The target was a helix-turn-helix transcriptional regulator from Xanthomonadaceae.

Target sequence: METIGQRVRAEREARGDSRAKLATAAGISATALSDLELGYSQSSLSLHRIAAALGVRTTWLETGKGPKTQTAQPEGEWKDVIGYVQDVGAGAGTEAQEYAETHALKFKATSLRRKGLLNNRLAVYYAKGDSMEPRIRTGDAILFDQDDTTPVHNGIYVVRWRGEEYVKRAKVVEDLVLFESDNPFGDHTWGRPKRMDSAREPIEVIGRVRWIGSWED

Starting binder sequence: RSRRWTPAELQAQRAYMRLRDAGDVPPETLSVRISTDAAGDERLELDLRQTDLRTGETRRLTIVAIVRR

The predicted pose of the binder on its target:
């Protein structure tokens, strides 16, 4: 089974580069690179720089798994993101999946890449209620990133509480995470912030809201 | 479905967010009162409760927003 250093060496030699040349391109010492290639080191804090200098994916260099490079195929101009409507019944079967496929929204791939979202598991919900007004209005499309589930302070998240999905803002105080509404005038159910770690009624973080689309009438 | 927010509601919500961000303990809404004073100005009172997470002690706060025409 290949080590990280063996993959680094194989790719460097395939490119015809000396260790000194790669070390310079990656911004590390020649000794650090030699230690990694020869197996005296099993990791590198600069692995992403080494991967960039070799033209390979960092995750492939680290693990040996997945594609070595981004695909050679041209990136599509648009990415489809599946939208879920709030009026779709609780049917867990085929109906929910079929409906979602007919309501996909398209986002420019370059815009998603600029935000670091292109390769993430994105989805769209349509907001209901007024709890996040004035920022999010009922019927607004909410794009959320399901790969981003560790709350940061003031981040907005799609969460699941008691089997239902909500859009709420995180408050993070030391180790305590609370979710709360932006609208202090709204629904009494969320009029009081709720703890993520509640033993009786825990909150599951589904994903971070990264984009909001709203129609003006 | 959404109704348009009044200027007093917007001012109160902004103040609420600042209060919420400034402290360790997020406030809870107790009540909202909206009125028009004799001059025709919109007045909004937002009553809040904060609970100190370390001591369990609570205190009450009121945000007052007054919007002149």
């Amino acid at each position: 089974m290949e080590t990280i250093g063996q993959r680094v060496r194989a790719e460097r030699e395939a490119r015809g580069d000396s260790r000194a040349k790669l070390a310079t391109a990656a911004g590390i010492s020649a000794t650090a690179l030699s230690d990694l290639e020869l197996g005296y080191s099993q990791s590198s804090l600069s692995l992403h720089r080494i991967a960039a200098a070799l033209g390979v994916r960092t995750t492939w260099l680290e693990t040996g798994k997945g594609p070595k490079t981004q695909t050679a195929q041209p990136e599509g101009e648009w990415k489809d993101v599946i939208g879920y409507v709030q009026d779709v019944g609780a049917g867990a079967g085929t109906e929910a999946q079929e409906y979602a496929e007919t309501h996909a929204l398209k986002f420019k791939a370059t815009s998603l890449r600029r935000k670091g979202l292109l390769n993430n598991r994105l989805a769209v919900y349509y907001a209901k209620g007024d709890s996040m007004e004035p920022r999010i209005r009922t019927g607004d499309a909410i794009l959320f990133d399901q790969d981003d589930t560790t709350p940061v302070h003031n981040g907005i998240y799609v969460v699941r509480w008691r089997g239902e999905e909500y859009v709420k803002r995180a408050k993070v105080v030391e180790d305590l995470v609370l979710f709360e509404s932006d609208n202090p005038f709204g629904d009494h159910t969320w009029g009081r912030p709720k703890r993520m770690d509640s033993a009786r009624e825990p909150i599951e973080v589904i994903g971070r809201v990264r984009w909001i689309g709203s129609w003006e009438d | 479905r959404s109704r348009r927010w009044t200027p007093a509601e917007l001012q109160a919500q902004r103040a609420y967010m600042r209060l919420r961000d400034a402290g360790d303990v997020p406030p809870e809404t107790l009540s909202v009162r909206i009125s028009t004073d004799a001059a025709g100005d919109e007045r909004l009172e937002l009553d809040l409760r904060q609970t100190d997470l370390r001591t369990g002690e609570t205190r009450r706060l009121t945000i007052v927003a007054i919007v002149r025409r």

All structures and binding outcomes below were predicted computationally, and none was measured.

As a variant of the starting design, R1->M with R20->Q was predicted to bind about equally well, and it was not adopted. Binder position 1 only grazed the target. In the binder's helix, R20 had formed salt bridges with target E180 and D182. Glutamine gave these up but hydrogen-bonded to target E180 and still reached the backbone of target S181. Relief of repulsion from target R169, and a new salt bridge between binder D21 and target K171, may have offset the loss.

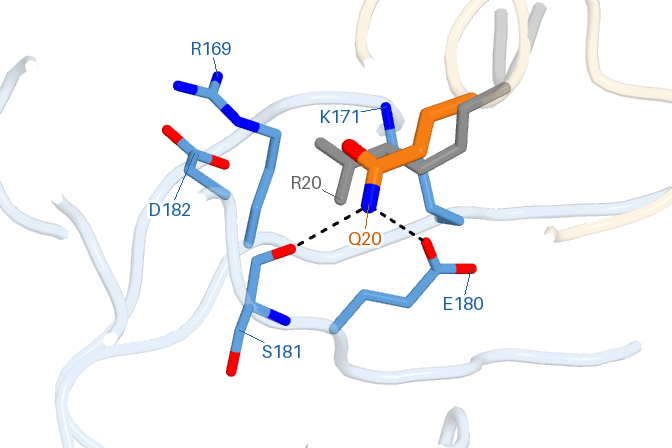
R20->Q beside target R169, K171, E180, S181 and D182, with the old side chain gray, the new one orange and target residues blue. In every panel, a dashed line is a polar contact in that particular model; some don't hold up in repeat predictions, and the text doesn't count them.

When W5->Q and R20->K were made in the current lead, still the starting design, predicted binding went down. The binder's loop residue W5 had hydrogen-bonded to target E133 and rested against target P134, N183 and F185. The variant could not be placed reliably, so the cost may have come from losing the broad indole ring, from lysine's more limited hydrogen bonding, or both.

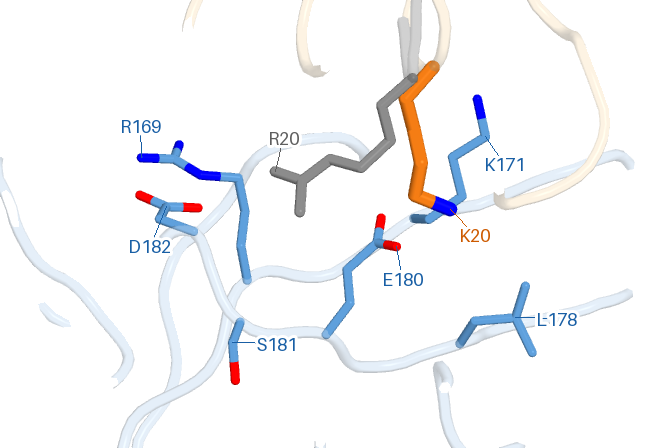
R20->K overlaid on the earlier pose, with target R169, K171, L178, E180, S181 and D182.

What R20->E did to modelled binding was weaken it. No dependable complex emerged, but the mutation put a negative charge where arginine had paired with target E180 and D182. Since neutral glutamine had been tolerated, repulsion from these acids was a plausible cause.

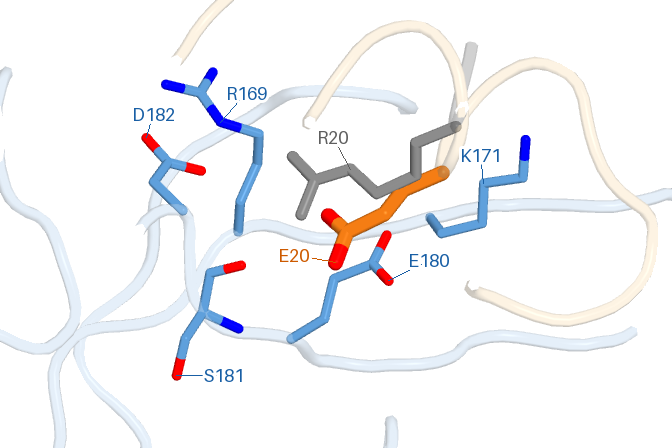
R20->E overlaid on the earlier pose, with target R169, K171, E180, S181 and D182.

The variant carrying L10->V and Q13->R was dropped as a weaker predicted binder. Both helix residues had touched target P134, and binder Q13 had also met target P184 and hydrogen-bonded to the backbone of target D182. The new arrangement was uncertain: valine may have been too short, or arginine too long.

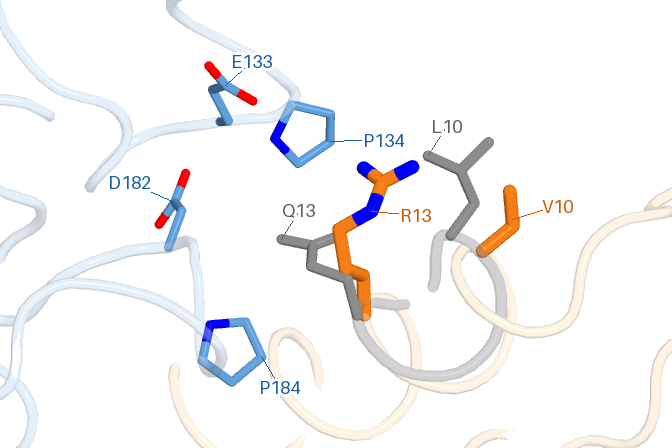
L10->V and Q13->R superimposed on the earlier pose, with target E133, P134, D182 and P184.

As a variant of the current lead, Q13->D was a weaker binder in the prediction, and its placement was unresolved. Being shorter than glutamine, aspartate may have failed to reach the backbone of target D182, while bringing a charge against the nonpolar rings of target P134 and P184.

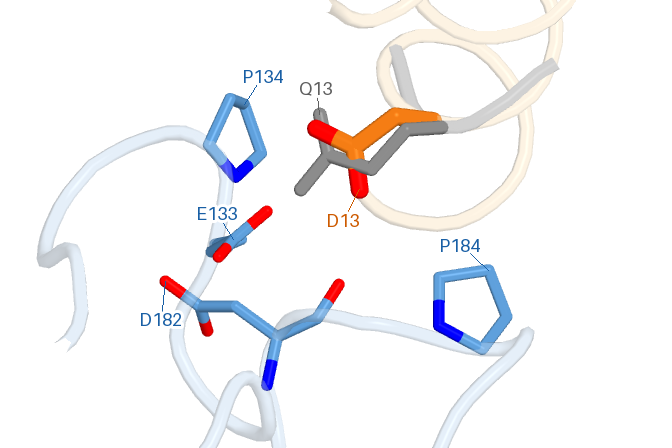
Q13->D superimposed on the earlier pose, with target E133, P134, D182 and P184.

When T29->P was made, computed binding went up, and this variant became the current lead. In the binder's first strand, a hydrogen bond to the backbone of target P184 gave way to nonpolar contact with the same residue. Binder D21 also gained hydrogen bonds to target H153 and N154. Proline may have helped by fitting against the target ring and stiffening the strand.

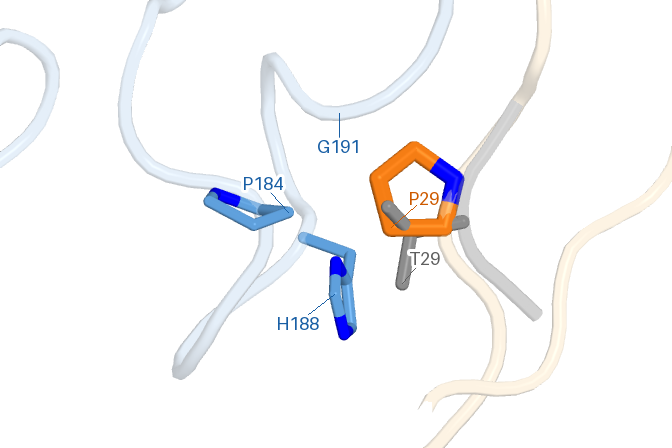
T29->P with target P184, H188 and G191.

The predicted effect of R1->E with Q13->L was to weaken binding greatly, leaving no trustworthy pose. Binder R1 had lacked any stable contact, which made position 13 the likelier cause, although the mutations were not separated. A leucine side chain could cover target P134 and P184 but could not hydrogen-bond to the backbone of target D182.

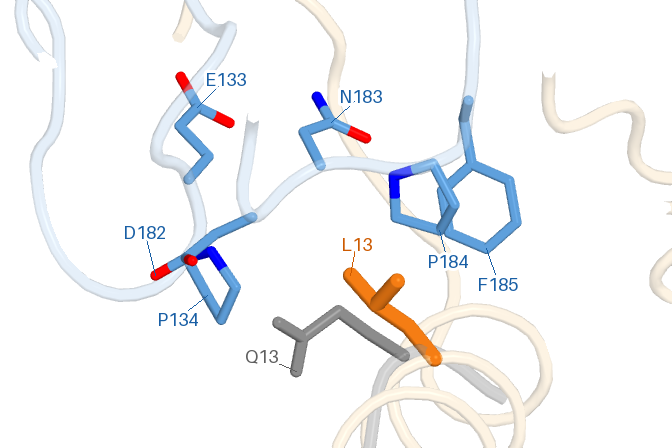
Q13->L overlaid on the earlier pose, with target E133, P134, D182, N183, P184 and F185.

The variant with Q13->H and R18->A was set aside, as it was expected to bind worse. Histidine preserved glutamine's contacts and added target F185, while binder position 18 had no stable partner before or after. However, binder L10 lost target P134, and binder M17 lost target R169 and D182, suggesting that the helix sat less snugly.

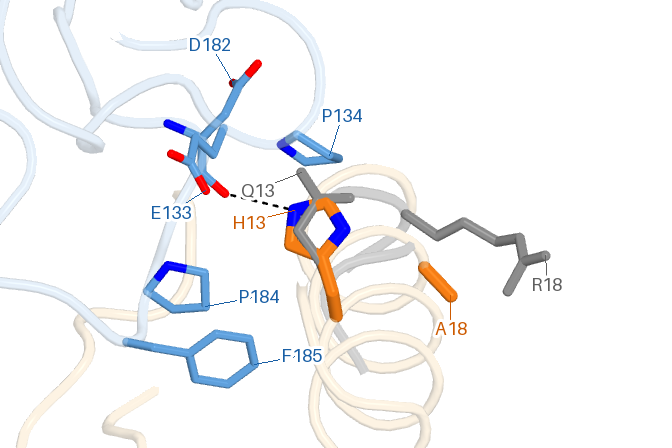
Q13->H and R18->A with target E133, P134, D182, P184 and F185.

Relative to the current lead, L46->V with R54->A gave a far weaker predicted binder, without a reliable pose. Binder L46, on the second strand, had leaned on target P184 and F185, whereas binder R54 lay in a loop with no consistent contact. The shorter valine may have left a gap at this hydrophobic patch, though a contribution from R54->A could not be excluded.

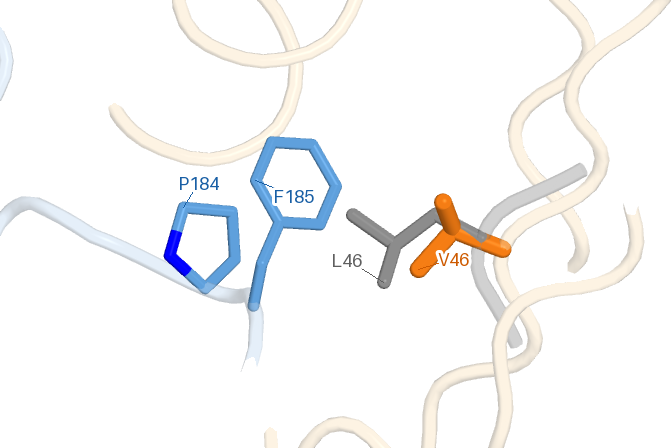
L46->V overlaid on the earlier pose, with target P184 and F185.

When M17->H and E28->Y were introduced, modelled binding fell sharply. In the binder, M17 on the helix had lain against target R169 and D182, and E28 on the first strand against target R192. The new contacts could not be established. Either losing a flexible methionine or removing an acid beside a target arginine could have been responsible.

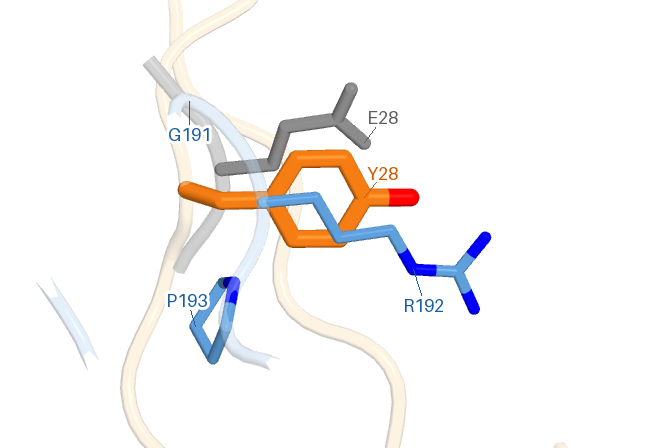
E28->Y with target G191, R192 and P193.

What R1->P with L30->N did to predicted binding was leave it about as it was, so neither was retained. Binder position 1 still had no stable partner, and strand position 30 lost only a glancing contact with target H188. A salt bridge appeared between binder E28 and target R192 without a net benefit.

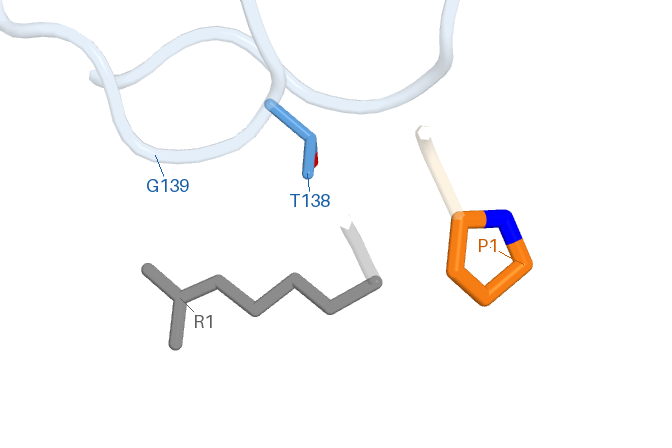
R1->P with target T138 and G139.

The P26->A variant was kept as the current lead, being predicted to bind better. Proline on the binder's first strand had rested on target L178 and P193, which alanine only brushed. Meanwhile, the backbone of binder V25 gained a hydrogen bond to target K171. Removing the ring may have freed the chain to make that bond.

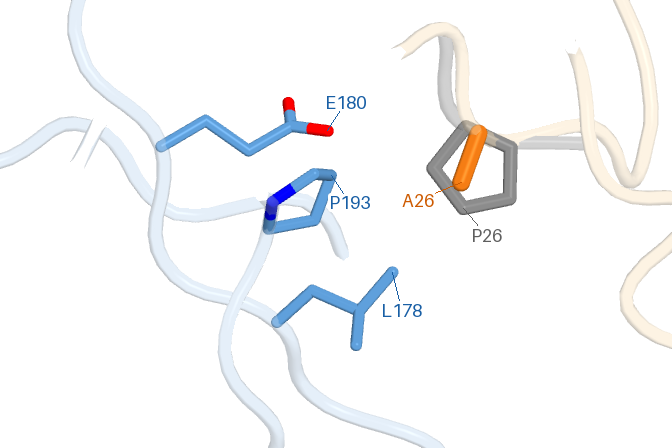
P26->A with target L178, E180 and P193.

As a variant of the current lead, P27->L was a stronger computed binder and replaced it. Proline at this strand position had skimmed target P193, and leucine made similarly faint contact with target E180 and P193. These contacts did not explain the gain.

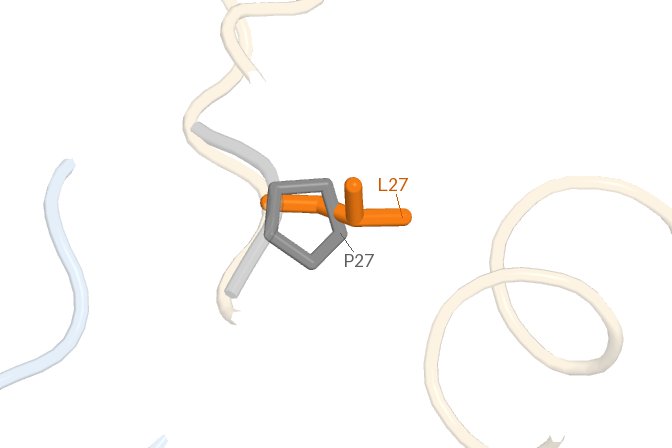
P27->L, with no target residue near enough to be drawn.

When D24->P and V67->A were made together, predicted binding rose, and both were carried forward. Binder loop position 24 lay against target V173 before and after, while position 67, on the binder's third strand, had no persistent contact. Proline may have suited the nonpolar valine better than aspartate did, but neither mutation was tested alone.

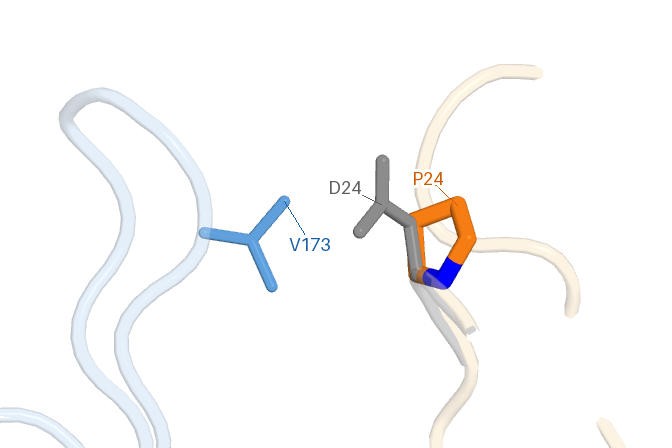
D24->P with target V173.

The effect of Y16->R on modelled binding was to weaken it severely. The tyrosine, in the binder's helix, had sat against target P184, and aromatic rings generally pair well with proline. The variant had no credible pose, but a flexible, charged side chain was probably a poor substitute on that surface.

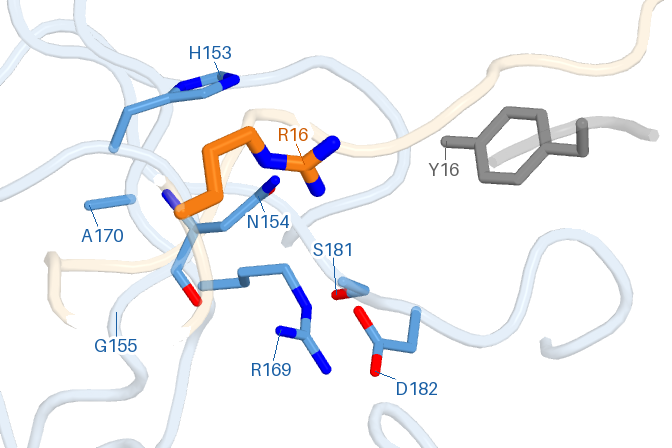
Y16->R superimposed on the earlier pose, with target residues including H153, N154, R169 and D182.

The M17->R variant was discarded, with far worse predicted binding. Methionine's contacts with target R169 and D182 disappeared, and the new arginine placed its positive charge near target R169. Binder D21 also lost its hydrogen bonds to target H153 and N154, consistent with repulsion disturbing this end of the helix.

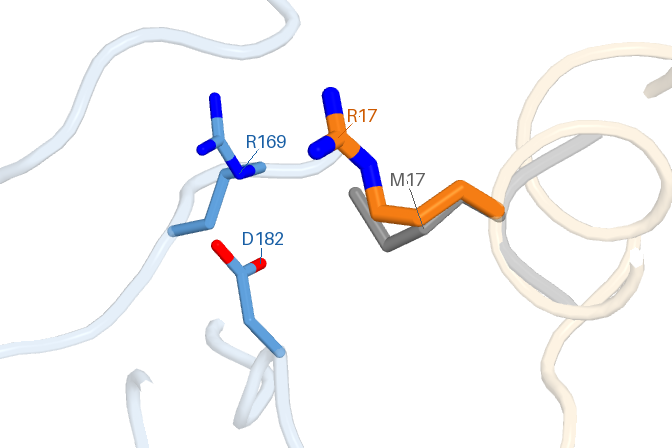
M17->R with target R169 and D182.

Compared with the current lead, Y16->V with P24->V was a much weaker predicted binder. The valines still touched target P184 and V173, respectively, but binder M17 and R20 both lost their interactions with target D182. A smaller side chain at position 16 or a looser loop at position 24 may have shifted the helix.

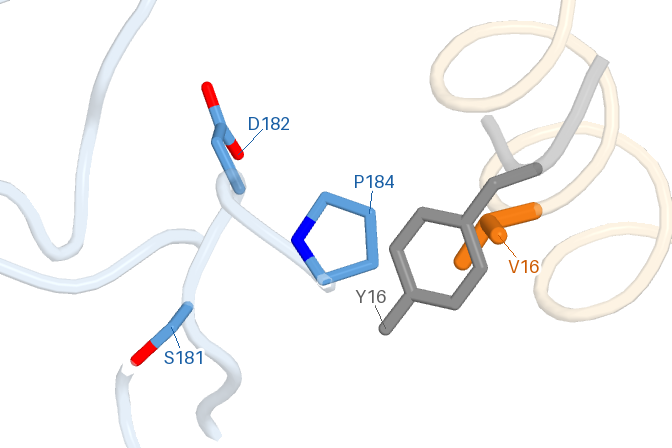
Y16->V with target S181, D182 and P184.

The best design overall combined D24->P, P26->A, P27->L, T29->P and V67->A. It was predicted to bind far better than the starting design, with a confidently modelled interface.

Final binder sequence: RSRRWTPAELQAQRAYMRLRDAGPVALEPLSVRISTDAAGDERLELDLRQTDLRTGETRRLTIVAIARR

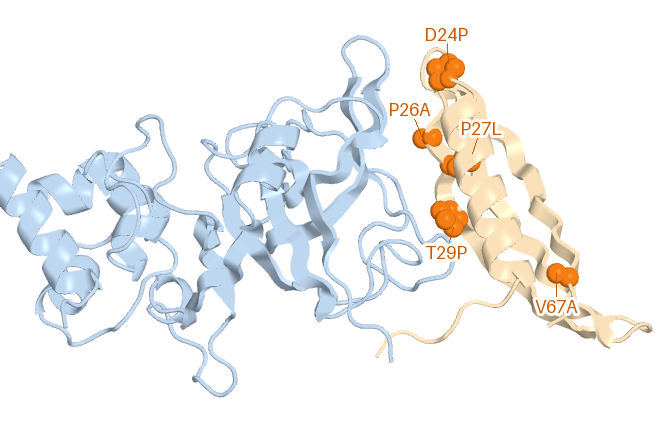
The final complex, with the target pale blue, the binder pale orange and side chains that differ from the start as orange spheres.

Overall, the predictions favored aromatic and nonpolar cover for target P134, P184 and F185, supplied by binder W5, L10, Y16, P29, V32, L44 and L46. Within that patch, binder position 13 did best as glutamine, which combined contact with the target prolines and a hydrogen bond to the backbone of target D182. At the charged patch, the favored binder held uncharged M17 beside target R169 and R20 beside target E180 and D182, although glutamine was tolerated at position 20 in a double variant. It also kept binder D21 near target H153 and N154, and acidic E28 near target R192.

Every predicted gain involved the binder's loop and strand at positions 24 to 29. Proline was preferred at 29 and, alongside V67->A, at 24, but was better replaced at 26 and 27. The predictions argued against arginine at binder positions 16 and 17, aspartate at 13 and glutamate at 20. Less directly, through paired mutations, they also disfavored shrinking binder W5, L10, Y16 or L46.